The target is a nucleotidyltransferase family protein from a Lentisphaerota bacterium.

Target sequence: MKDKQQILSLFESNGGLLRRLGVMRIGLFGSVARGDATRDSDVDVLVEFTRAGHTFDNFNRLCDFLEANIGMNYDLITPQSLKPRVRQKVANEVQYAAFAG

Starting antibody Fv, numbered sequentially along each chain: VH: QVQLVESGGGVVQPGGSLRLSCAASGFTFSKYFMHWVRQVPGKGLEWVAIIMRPHVLKYYADSVQGRFTISRDNSKKTLFLRMNSLRAEDTAVYYCAKNDRDATAGAYWGQGTLVTVSS VL: DIQMTQSPSTLSASVGDRVTITCRASQGISKYLAWYQQKPGKAPKLLIYKASILQSGVPSRFSGSGSGTEFTLTITSLQPEDFATYYCQQYYFYFTFGQGTKVEIK

All structures and binding outcomes here come from prediction rather than experiment.

## Candidate 1

Problem: What does reversing a charge in CDR-H3 with VH R101E do?

Solution: Affinity is expected to stay about level, so the starting design remains the template, the best design so far. The arginine only grazes target D57 and N60. The glutamate hydrogen-bonds to N60 through its backbone, which needs no particular charge.

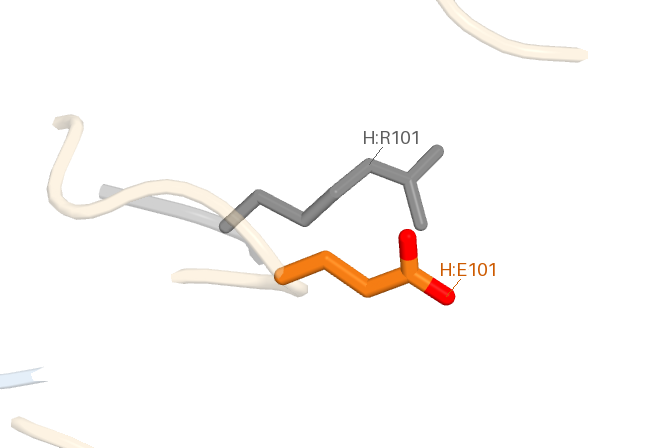
VH R101E, with no target residue near enough to draw; close-ups show old side chains gray, new ones orange and target residues blue. Dashes in these pictures mark polar contacts in a single prediction; only those that persist from model to model count as bonds in the text.

## Candidate 2

Problem: How does an aromatic ring fare in CDR-H2, with VH R53F?

Solution: It is predicted to destabilize the complex severely. The arginine hydrogen-bonds to target N60, packs against C63 and forms salt bridges with D64 and E67. Phenylalanine offers neither charge nor side-chain hydrogen bonds, which probably explains the loss, though its placement is uncertain.

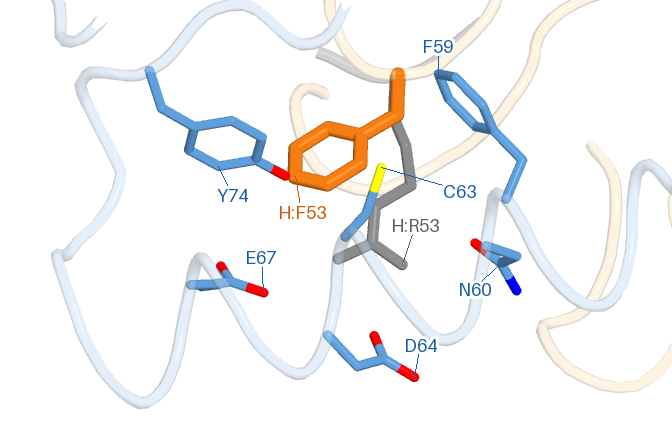
VH R53F, laid onto the template's pose, with target F59, N60, C63, D64, E67 and Y74.

## Candidate 3

Problem: What follows from enlarging a CDR-H2 side chain with VH V56F?

Solution: The mutation is expected to reduce affinity. Valine packs against target D75, and a large nonpolar ring may be a poor neighbor for that carboxylate. No reliable pose is available to confirm this.

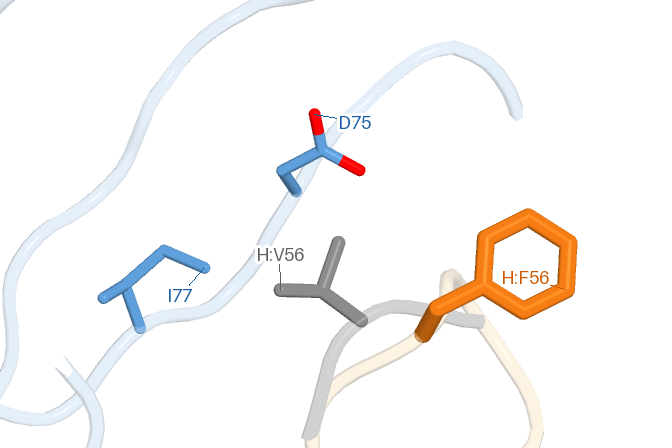
VH V56F with target D75 and I77.

## Candidate 4

Problem: And the smaller step of VH V56L?

Solution: Reduced affinity is again expected. Leucine loses the packing on target D75 and finds no lasting partner. Contacts gained elsewhere, including a hydrogen bond from VH Y59 to target T78, apparently fail to compensate.

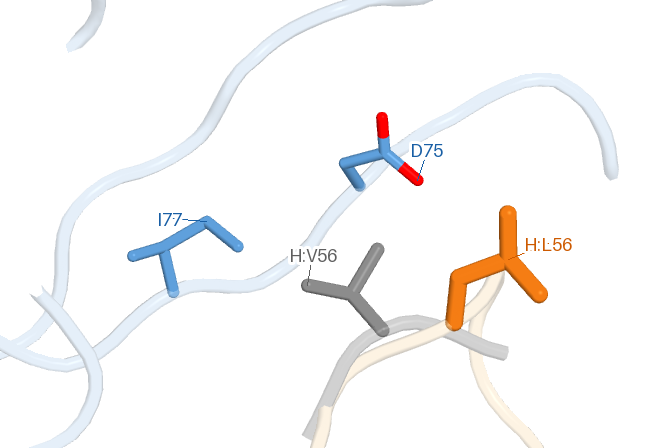
VH V56L beside target D75 and I77.

## Candidate 5

Problem: How does lysine compare with arginine in VH R53K?

Solution: The swap is predicted to destabilize the complex. The pose is uncertain, but charge alone seems insufficient. Arginine's broad guanidinium group can probably span target N60, D64 and E67 in a way that lysine's amine cannot.

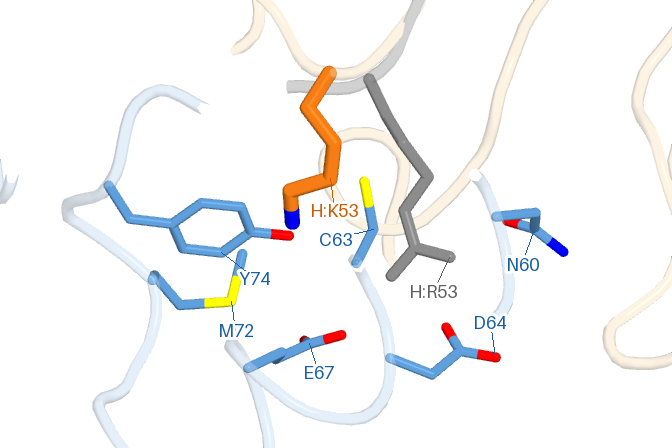
VH R53K with target N60, C63, D64, E67, M72 and Y74.

## Candidate 6

Problem: What happens with the paired mutations VH R53H/H55N?

Solution: Together they are expected to reduce affinity sharply. They replace both the arginine and the histidine that hydrogen-bonds to target D75, and neither new residue can be placed reliably. Losing VH R53 is a likely cause, but the shares cannot be separated.

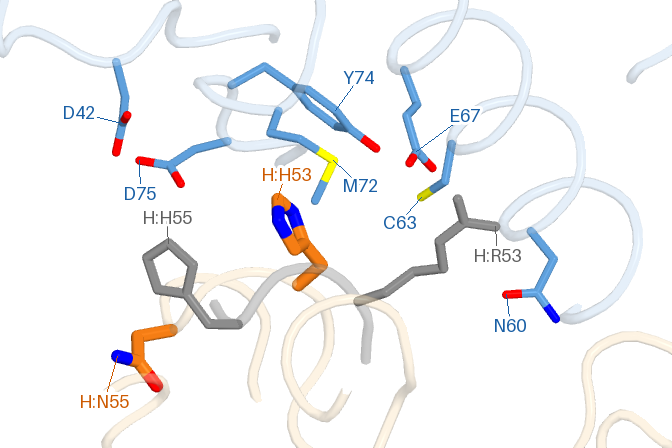
VH R53H/H55N with target D42, N60, C63, E67, M72, Y74 and D75.

## Candidate 7

Problem: What is the effect of trading a CDR-H2 ring for a branched chain in VH Y59L?

Solution: The complex is predicted to be destabilized. Tyrosine packs against target F56, whereas leucine makes no persistent contact, perhaps for lack of reach. VH L57 also loses its packing on target I77.

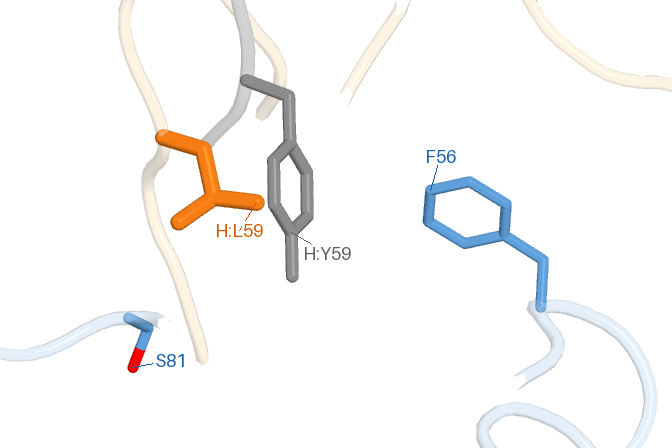
VH Y59L with target F56 and S81.

## Candidate 8

Problem: What does a positive charge near target D75 do, with VH V56K?

Solution: It is expected to reduce affinity. No salt bridge forms, and lysine only brushes the aspartate that valine packs against. With phenylalanine and leucine, this suggests that the site disfavors larger side chains.

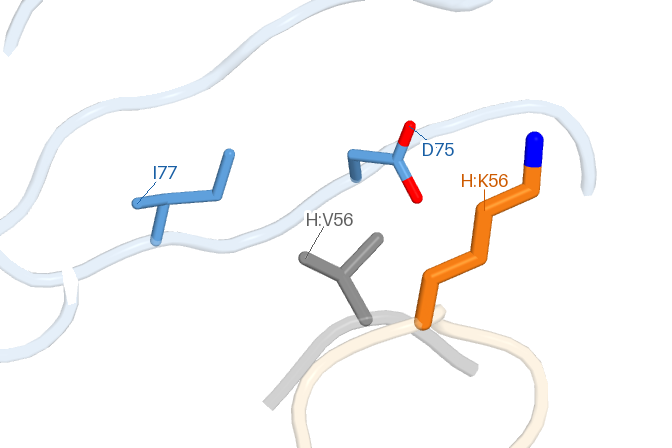
VH V56K near target D75 and I77.

## Candidate 9

Problem: How does making a CDR-H2 residue polar with VH L57Q play out?

Solution: This is expected to enhance affinity, and it becomes the template. Leucine packs on target F59 and I77. Glutamine keeps the F59 contact, packs on T78, and hydrogen-bonds to the T78 backbone and the T78 and S81 side chains. Its amide seems well suited to this partly polar patch. VH Y59 also gains a hydrogen bond to target H54.

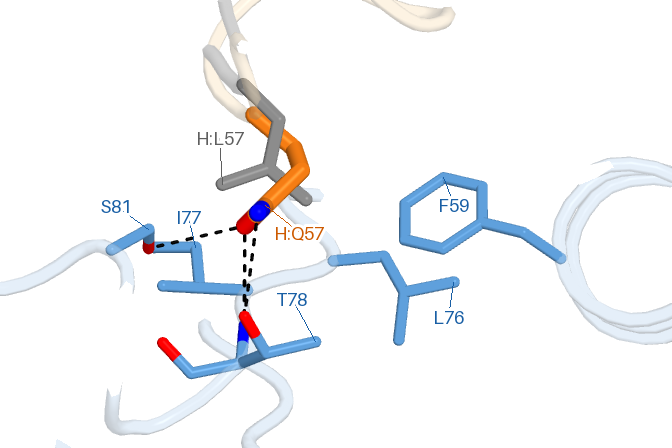
VH L57Q with target F59, L76, I77, T78 and S81.

## Candidate 10

Problem: What comes of combining VH K31R/V56S?

Solution: The pair is predicted to stabilize the complex greatly, and both mutations enter the template. In CDR-H1, arginine keeps lysine's salt bridge to target E67 and packing on M72. Serine retains valine's contact with target I77 and hydrogen-bonds to D75 through both backbone and side chain, while VH H55 loses its bond to D75. A small hydroxyl plausibly suits the carboxylate, though neither mutation is tested alone.

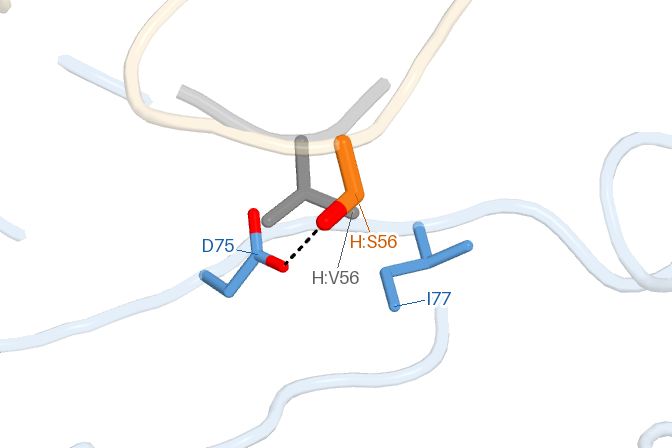
VH V56S with target D75 and I77.

## Candidate 11

Problem: Where does shortening side chains with VH S56G/R101S lead?

Solution: It is expected to reduce affinity greatly. Glycine gives up the hydrogen bonds to target D75 and the packing on I77. VH S101 lacks the backbone bond to target N60 that arginine makes in this template. Since VH 101 tolerated glutamate, glycine is the likelier cause, though this is not isolated.

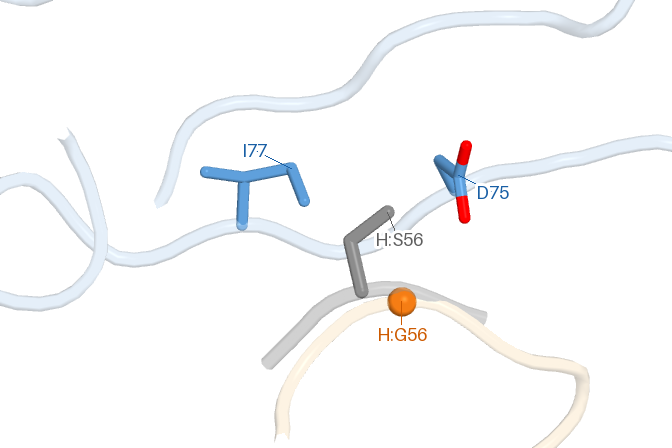
VH S56G with target D75 and I77.

## Candidate 12

Problem: What do VH F33Y and VL Y94N do together?

Solution: They are predicted to destabilize the complex. In CDR-H1, tyrosine keeps phenylalanine's packing on target N60 but loses F59. VL 94, in CDR-L3, only skims target F56 either way. The salt bridge from VL K50 to target D57 also disappears, and no single cause stands out.

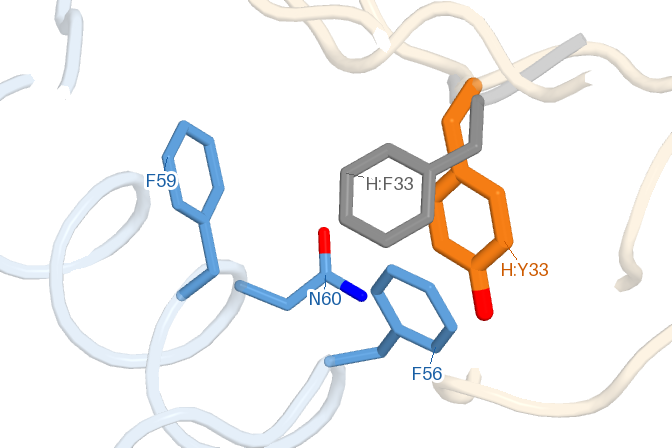
VH F33Y with target F56, F59 and N60.

## Candidate 13

Problem: What results from removing polar groups with VH Q57L and VL Y32F?

Solution: The pair is expected to reduce affinity. Leucine packs on target F59 and S81 but cannot hydrogen-bond to T78 or S81. In CDR-L1, phenylalanine still rests on target D57 but loses tyrosine's hydrogen bond to it. The result agrees with candidate 9, leaving the VL mutation's share unknown.

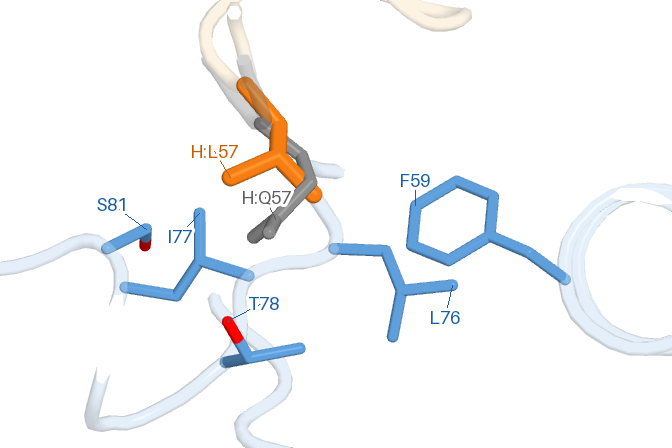
VH Q57L with target F59, L76, I77, T78 and S81.

## Candidate 14

Problem: How does the complex respond to VH F33L with VL Y91T?

Solution: Its predicted stability is essentially unchanged, and the template stays. Leucine loses the ring's packing on target F59 and only grazes N60, while VL 91 remains marginal to target F56. New contacts from VL Y92 and F93 to target H54, T55 and F56 may offset the loss.

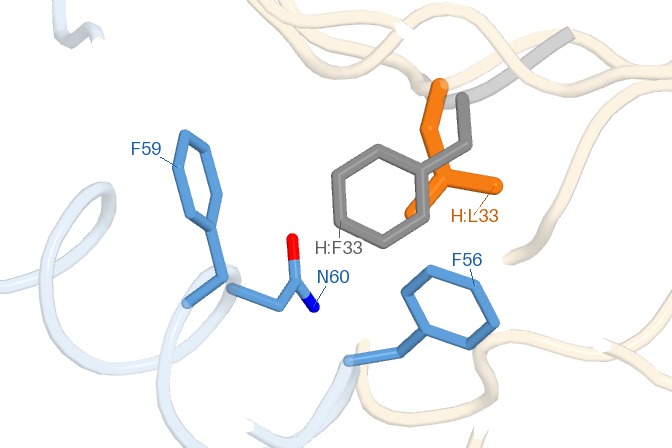
VH F33L with target F56, F59 and N60.

## Candidate 15

Problem: What does placing charges in CDR-L3 with VL Y92R/F95E do?

Solution: It is expected to enhance affinity, and both mutations join the template. Where tyrosine has no lasting contact, arginine hydrogen-bonds to the target A52 backbone, packs on T55 and pairs backbone to backbone with F56. Glutamate largely surrenders phenylalanine's packing on target F56, but VL F93 now packs on F56 and H54. The gains appear to outweigh this and the lost salt bridge from VL K50 to target D57, though neither mutation is tested alone.

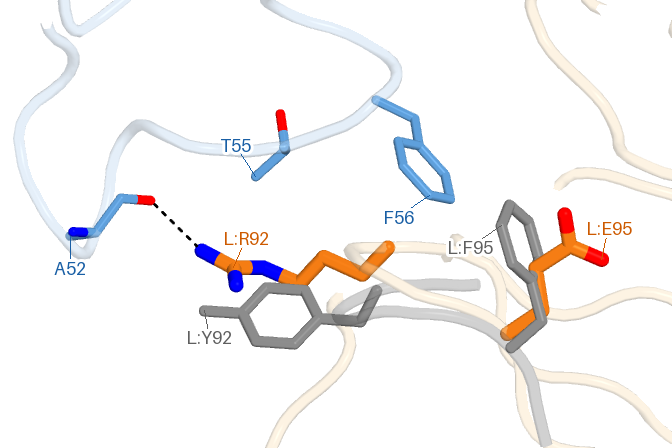
VL Y92R/F95E with target A52, T55 and F56.

## Candidate 16

Problem: What is the outcome of VH I50L with VL R92T?

Solution: The complex is predicted to be strongly destabilized. In CDR-H2, leucine packs on target F56 just as isoleucine does. Threonine keeps the backbone bond to F56 but loses target A52 and T55, which points to arginine's reach without excluding a cost from leucine. A new salt bridge from VH R101 to target D64 does not make up the difference.

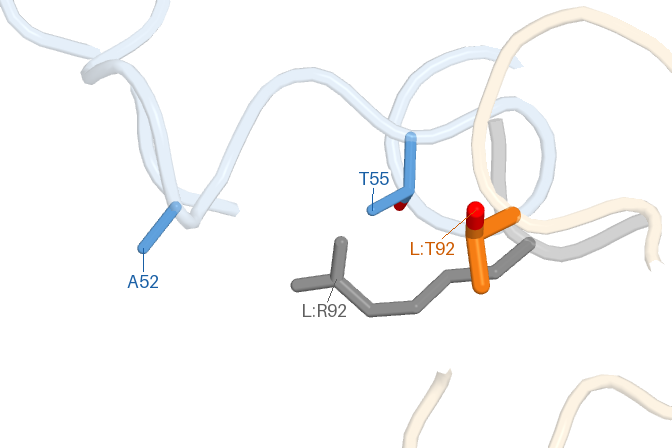
VL R92T with target A52 and T55.

## What the predictions favor

The best design is candidate 15, carrying VH K31R/V56S/L57Q and VL Y92R/F95E. Its modelled interface is confident, and it is expected to have much higher affinity than the start.

Final sequence: VH: QVQLVESGGGVVQPGGSLRLSCAASGFTFSRYFMHWVRQVPGKGLEWVAIIMRPHSQKYYADSVQGRFTISRDNSKKTLFLRMNSLRAEDTAVYYCAKNDRDATAGAYWGQGTLVTVSS VL: DIQMTQSPSTLSASVGDRVTITCRASQGISKYLAWYQQKPGKAPKLLIYKASILQSGVPSRFSGSGSGTEFTLTITSLQPEDFATYYCQQYRFYETFGQGTKVEIK

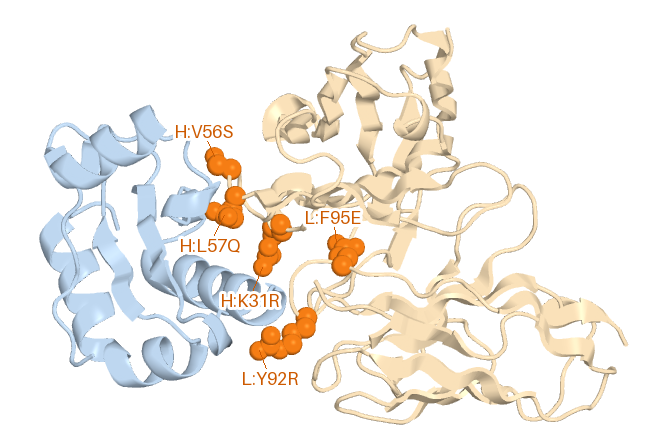
The final complex, with the target pale blue, the binder pale orange and the mutated side chains as orange spheres.

The predictions favor nonpolar packing around target F56 and F59, supplied by VH I50, M52 and Y59 and VL F93, together with well-placed polar groups. They favor arginine at VH 53 for target N60, D64 and E67, and an amide at VH 57 for target T78 and S81. On evidence from paired mutations, they also favor a small hydroxyl at VH 56 for target D75, and arginine at VL 92 for target A52 and T55. VH 31 meets target E67 with either lysine or arginine.

They disfavor replacing VH R53, even with lysine, putting larger side chains at VH 56, and exchanging VH Y59 for leucine. Glycine at VH 56 and threonine at VL 92 are probably best avoided too.